# Minibinder mutations against a twin-arginine translocation signal domain-containing protein

Target, from Erythrobacteraceae: MIARRELLKSGAALGAAAAAGGAMSAPASAVGRPAFGFYDAQLEDGQRFALLARQLGMTSRDSGRDMASILYGDMRDWAEHRDTLFLGLTRYADFSVAAGIARERGRSMVLAVQRRADGNGLRWLRGDERALERVAVRHRLQASYLREPQRIVATAGSVVWAIA

Starting binder, 81 residues: MSEAVLELLKALSQFARAFDEGAPDEEEKLRNFIQTLADATEGDPEDMIEVLEYIIRNFGITPANARTMREGLRREIRRRA

Modelled complex:
């Protein structure tokens, strides 16, 4: 299962499985559901994400030196906000770490789409077009841009992802 | 407790970024990740392997990166033997 023996002995386990964070999707409302964005400012796609987040009134922050210092560190209570959609536009390494931390914290990365390395098309790392549409509909304006992922992840290596 | 897990995940993140970019400090970041993994598991080879395989399985680690991580761990286990 997990590497419990040594990590549990030391208390440094990657965590016991938390209860699945089944954030119940309420019907769409005029105020919408909250969202928070992470972007890699070193990516052109990330800079565009930051601009869009400001236009949509979505709080966002730079993904920093590593996502672990954020999601397991200074924002460690993020996983308790079960009705909040956490979006990211980052490099693959940050997607990878975010996905793993979400799993450890009982949340689910329901969507991740990457521009293929050869630049031709998209690679669906998590979810599919139906999952993308559900996120966009449920979170209305703050996630509406996800309907056109080919424009969002324009350069190879960029990943757009969502934790719900 | 959670501090040790945080340090391991920070080291993972730093190595993963270096690996993806082909950065000149990739080998240094790998050594730091492996050392941090060893610290978190008190140097037990079986436990280091189990935790690494958990990370590879659950953190979206690419096959190429996984091979590099496994080779680094194998070298460290041999060094400690």
């Amino acid at each position: 299962m997990i590497a419990r023996r040594e990590l549990l002995k030391s208390g440094a386990a990657l965590g016991a499985a938390a209860a699945a964070g089944g954030a119940m999707s309420a019907p769409a409302s005029a105020v919408g559901r909250p969202a928070f964005g992470f972007y890699d400012a070193q990516l052109e796609d990330g800079q565009r994400f930051a601009l869009l987040a400001r236009q949509l009134g979505m709080t966002s922050r730079d993904s920093g030196r590593d996502m672990a210092s954020i999601l397991y560190g200074d924002m460690r209570d993020w996983a308790e906000h079960r009705d909040t959609l956490f979006l990211g536009l980052t490099r693959y390494a940050d997607f990878s770490v975010a996905a793993g931390i979400a799993r450890e914290r009982g949340r689910s990365m329901v969507l991740a789409v990457q521009r293929r390395a050869d630049g031709n098309g998209l690679r669906w790392l998590r979810g599919d077009e139906r999952a993308l549409e559900r996120v966009a509909v449920r979170h209305r304006l703050q996630a509406s841009y996800l309907r056109e992922p080919q424009r969002i992840v324009a350069t190879a290596g960029s990943v757009v992802w969502a934790i719900a | 407790m959670s501090e040790a897990v945080l340090e391991l995940l920070k080291a993972l993140s730093q190595f993963a970024r270096a690996f993806d970019e082909g950065a000149p400090d990739e080998e240094e970041k790998l050594r730091n990740f492996i050392q941090t993994l060893a610290d978190a598991t008190e140097g037990d080879p079986e436990d280091m392997i189990e935790v690494l395989e958990y990370i590879i399985r659950n953190f979206g680690i690419t096959p190429a990166n996984a091979r590099t991580m496994r080779e680094g761990l194998r070298r460290e286990i041999r060094r400690r033997a």

The site is mostly helical, offering nonpolar side chains (L7, Y72, V97, I101) alongside charged ones (D66, R91, D94, R103, E104). The binder meets it with helix 1, helix 3 and the loop that follows. All structures and binding outcomes here are computed, and none comes from an experiment.

Each step mutates the working design, the best so far. Below, residues belong to the binder unless marked as the target's.

## Step 1: V5T

Problem: Does V5T improve predicted binding, or is it a liability?

Solution: Neither; it's neutral and is not kept. In helix 1, threonine retains valine's packing on target Y72 and also touches target L7. Their similar shapes probably explain the tolerance.

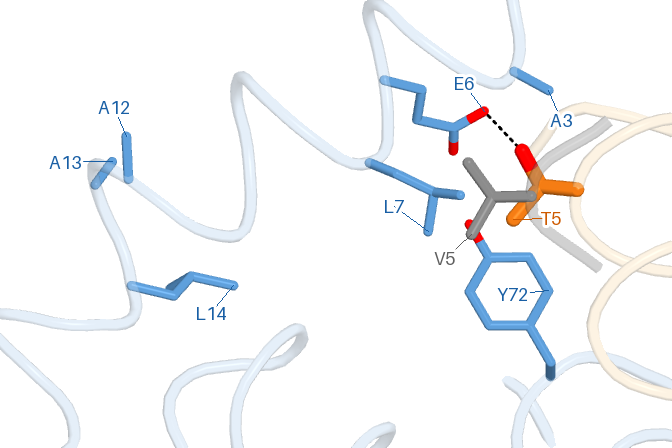
V5T near target L7 and Y72, with the old side chain gray, the new one orange and target residues blue. Each close-up shows one of several predicted models, with close polar atoms joined by dashes; only those that persist from model to model count as bonds in the text.

## Step 2: V5L, N58Q

Problem: Does this variant retain less predicted affinity than the working design?

Solution: Yes, far less, so it is dropped. The binder shifts, with L5 still on target Y72 and now reaching target I2. In helix 3, the longer Q58 touches target R103 but loses asparagine's hydrogen bond to it. That loss may matter, though neither mutation is tested alone.

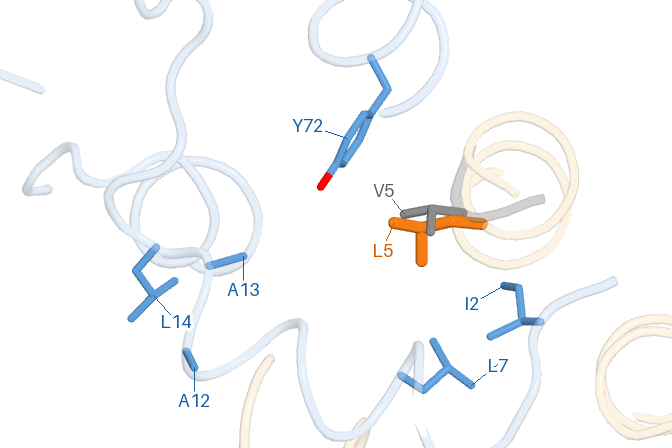
V5L beside target I2, L7 and Y72.

## Step 3: L52V

Problem: Should we expect L52V to leave binding intact, or change it?

Solution: Leave it about intact, and L52 stays. Neither side chain at this helix 3 position makes lasting target contact. The binder moves and V51 leaves target L7, at no apparent cost.

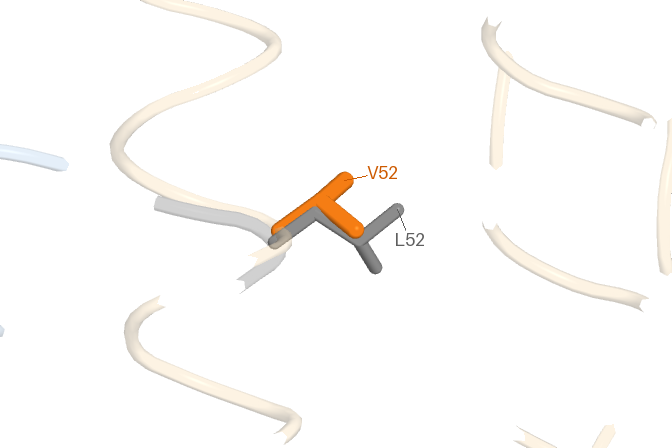
L52V, with no target residue near enough to draw.

## Step 4: M1L, L6V

Problem: Is this pair neutral as far as predicted binding goes?

Solution: No, it's detrimental and is discarded. At the N-terminus, L1 gains contact with target Y72. The shorter V6 still touches that ring, but V5 no longer does. New contacts from K10 to target S69 and S13 to target V97 apparently do not compensate.

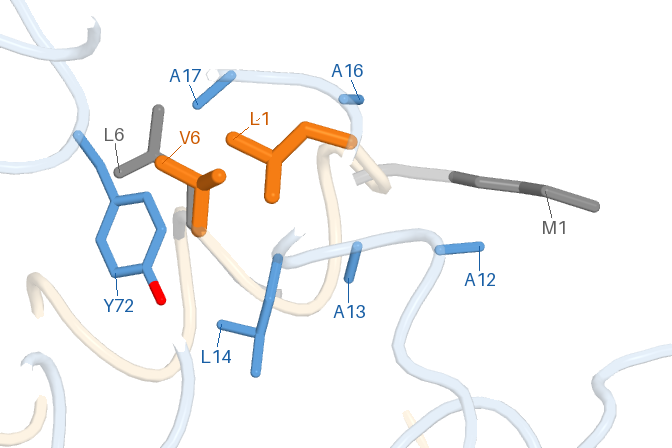
M1L and L6V near target L14 and Y72.

## Step 5: M1L

Problem: Would M1L alone set predicted binding back?

Solution: No, it's more like standing still, so M1 remains. Leucine rests on target Y72 and R76, where methionine has no consistent contact, while K10 nears the like-charged target R65. This points to L6V, alone or in combination, as the liability in step 4.

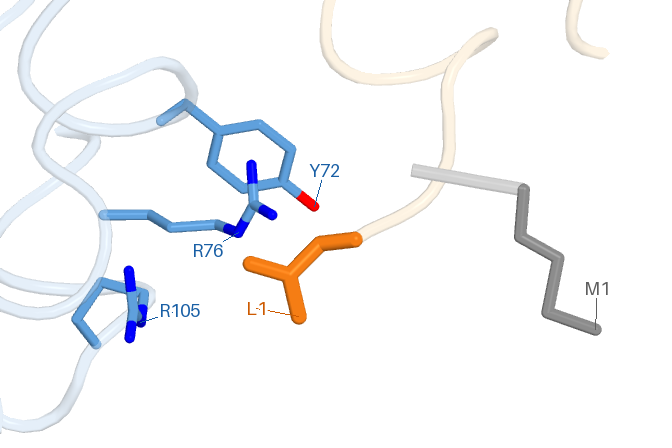
M1L beside target Y72, R76 and R105.

## Step 6: E3R, V5T, S13Q, I61Q

Problem: Could these mutations give the binder a tighter hold?

Solution: Yes, a tighter hold is predicted, and this becomes the working design. In helix 1, Q13 keeps serine's contact with target D66, reaches target V97 and hydrogen-bonds to the backbone of target M67 and A68. Position 3 stays off the interface, T5 stays on target Y72, and loop position 61 still only grazes target S96.

As the binder shifts, F59 gains target I101, while D20 loses its hydrogen bond to target A93. Glutamine's longer polar reach at 13 is a plausible cause of the gain, but is not isolated.

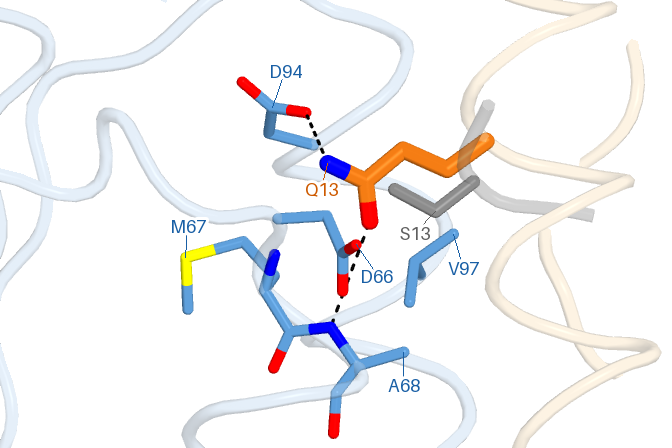
S13Q among target D66, M67, A68, D94 and V97.

## Step 7: Q13R, E21Q

Problem: Does this pair improve predicted binding, or is it a liability?

Solution: It's a liability and is set aside. R13 trades glutamine's backbone hydrogen bonds for one to target S63 and a salt bridge with target D94. Further along helix 1, uncharged Q21 touches target R91 but loses the salt bridge. Either change could be responsible.

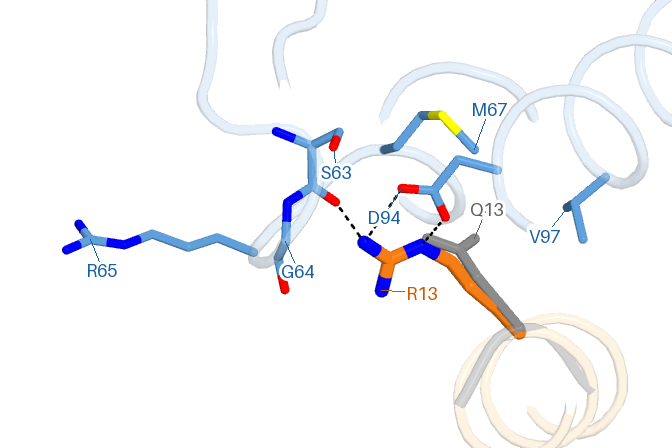
Q13R near target S63, G64 and D94.

## Step 8: A16E

Problem: Does the A16E variant retain less predicted affinity than the working design?

Solution: Yes, less, so A16 stays. Glutamate keeps this helix 1 position against target A93 and adds a hydrogen bond to target S96. However, R17 leaves target A93 and F59 leaves target I101. A larger, charged side chain may fit poorly here.

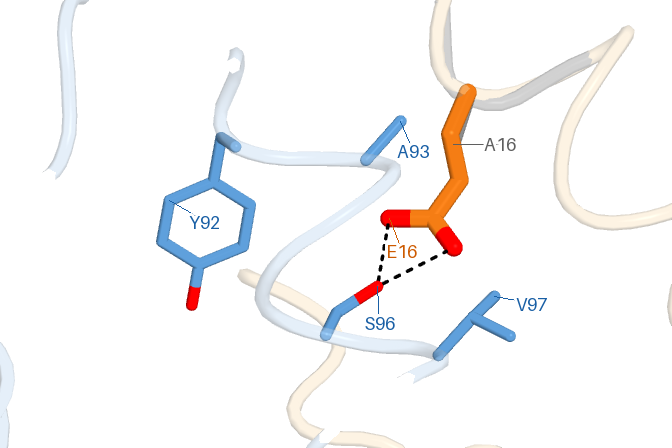
A16E beside target A93 and S96.

## Step 9: D20N, G60A

Problem: Should we expect this pair to leave binding intact, or change it?

Solution: Change it, for the better, and both are carried forward. In the loop, A60 preserves glycine's backbone hydrogen bond to target Y92 and adds packing on target F95 and S96. Position 20, in helix 1, loses its charge and remains peripheral. Elsewhere, R17 pairs with target D40 and D47 meets target R4. The new methyl group may fill a gap, though credit belongs to the pair.

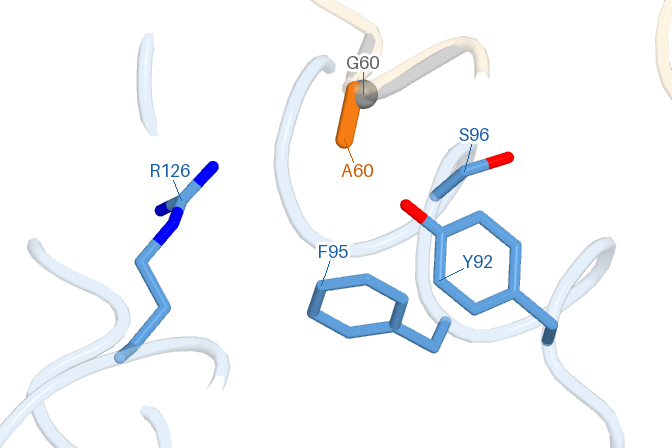
G60A beside target Y92, F95 and S96.

## Step 10: A16G

Problem: Is A16G neutral as far as predicted binding goes?

Solution: No, it's beneficial and joins the working design. Glycine only brushes target A93, where alanine packs, but Q13 now reaches target D94. Although glycine usually destabilizes helices, this result and A16E suggest that helix 1 settles better with little bulk here.

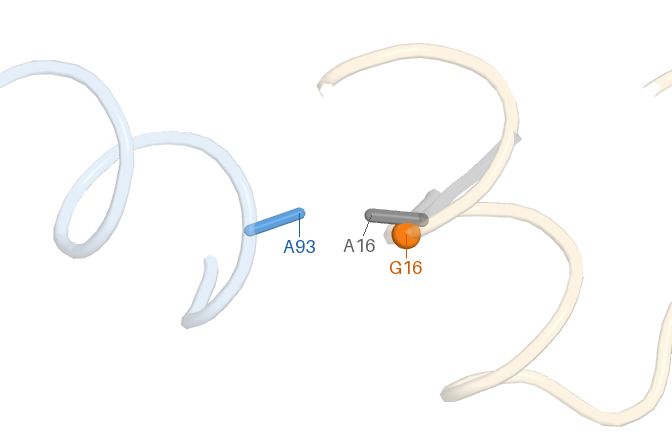
A16G facing target A93.

## Step 11: R17T

Problem: Would R17T set predicted binding back?

Solution: No, it stays about level, and R17 is retained. Short threonine gives up a hydrogen bond to target G64's backbone, packing on target A93 and a salt bridge with target D94. It also removes a positive charge near target R91, which may offset those losses.

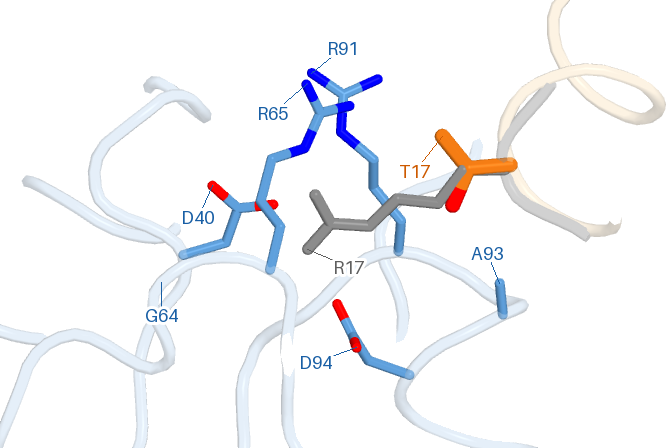
R17T near target G64, R91, A93 and D94.

## Step 12: K10A, N20Q, E42Q, F59I

Problem: Could these mutations give the binder a tighter hold?

Solution: No, a far looser hold is predicted, and they are dropped. No reliable bound structure emerges, so only the old contacts offer clues. K10 lies against target D66, and loop residue F59 covers target V97, G100 and E104, while N20 and E42 are marginal. Losing the aromatic ring or the lysine could be costly.

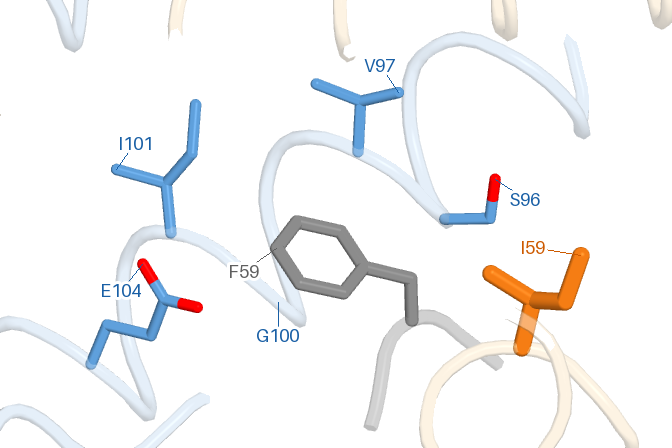
F59I near target V97, G100 and E104, overlaid on the working design's pose.

## Step 13: L9W, K10E, D47W, A60Y

Problem: Does this set improve predicted binding, or is it a liability?

Solution: It's a large liability and is rejected, with the binder's placement uncertain. Bulky rings replace L9, which contacts target Y72 and I101, and the small A60. K10E puts a negative charge by target D66, and D47W removes helix 3's aspartate pairing with target R4. Any of these could hurt.

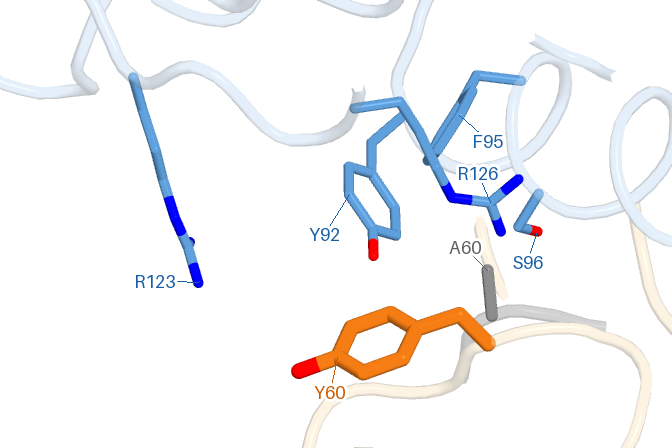
A60Y near target Y92, F95 and S96, overlaid on the working design's pose.

## Step 14: M1Q, L6G

Problem: Does this variant retain less predicted affinity than the working design?

Solution: Yes, far less; it has no dependable bound model and is discarded. In the working design, M1 now rests on target Y72 and R76, and L6 on target A68 and Y72. A polar replacement and a missing side chain probably strip nonpolar cover from that tyrosine.

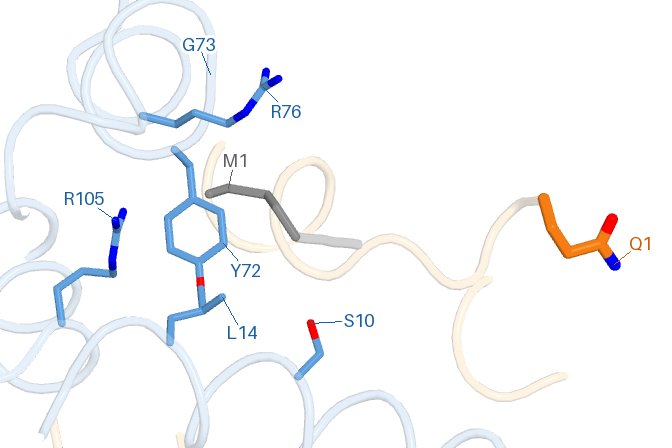
M1Q near target Y72 and R76, overlaid on the working design's pose.

## Step 15: M1F, V51M

Problem: Should we expect this pair to leave binding intact, or change it?

Solution: Change it, much for the worse, so neither is kept. M1 contacts target Y72 and R76, and V51 in helix 3 contacts target L7 and L8. Both replacements are nonpolar but larger. Crowding is possible, though no trustworthy complex is available to show it.

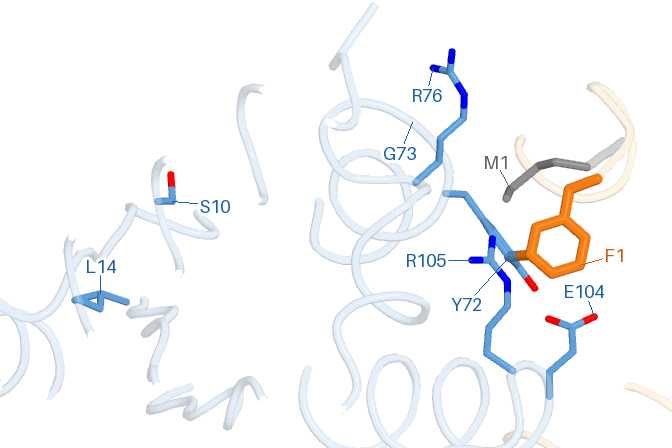
M1F near target Y72, G73 and R76.

## Step 16: L6M, Q13R, A40G, E50Y

Problem: Is this set neutral as far as predicted binding goes?

Solution: No, it's strongly detrimental and is dropped, with no convincing placement on the target. The mutations replace L6 at target Y72, Q13 with its hydrogen bonds, and E50, which forms a salt bridge with target R4. A40 is marginal, but glycine could loosen helix 2. The cause cannot be assigned.

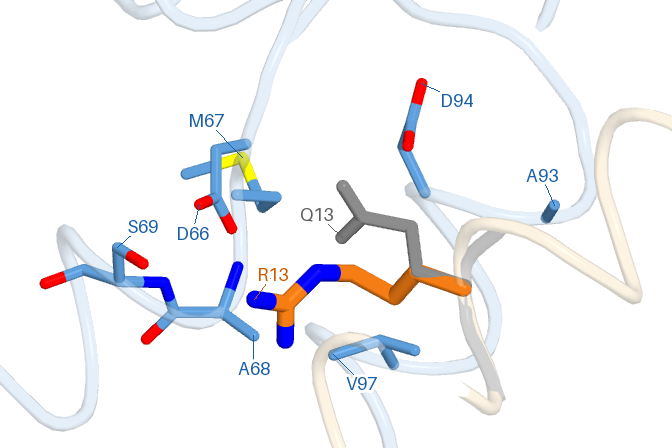
Q13R near target D66, M67, A68 and D94, overlaid on the working design's pose.

## What this target wants

The best design, from step 10, carries E3R, V5T, S13Q, A16G, D20N, G60A and I61Q. Its interface is confidently modelled, and its predicted binding is far better than the start's.

Final sequence: MSRATLELLKALQQFGRAFNEGAPDEEEKLRNFIQTLADATEGDPEDMIEVLEYIIRNFAQTPANARTMREGLRREIRRRA

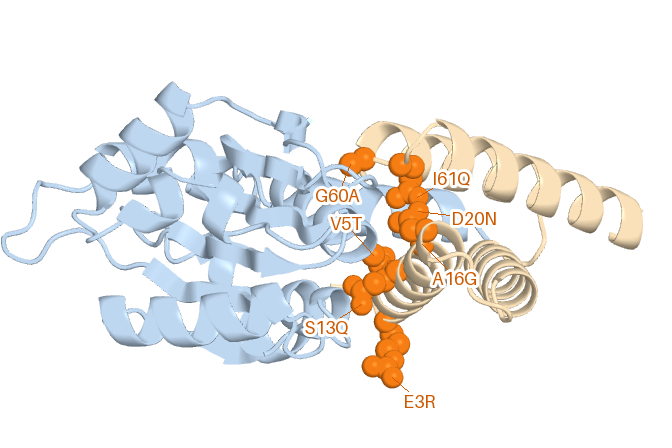
The final complex, target pale blue and binder pale orange, with side chains that differ from the start as orange spheres.

On helix 1, the predictions favor medium-sized nonpolar side chains around target Y72 (M1, L6, L9), with valine or threonine at 5. They favor glutamine at 13 to reach the target backbone and, most directly, glycine at 16. K10 and E21 face opposite charges, while R17 appears replaceable.

On helix 3, the favored design pairs acidic D47 and E50 with target R4, sets V51 against target L7 and L8, and hydrogen-bonds Y54 and N58 to target E104 and R103. The following loop supplies an aromatic F59 and a small A60.

The predictions argue against glutamate at 16. More tentatively, since these mutations come in groups, they disfavor shortening L6, arginine at 13, replacing F59, removing complementary charges and adding bulky rings at packed positions.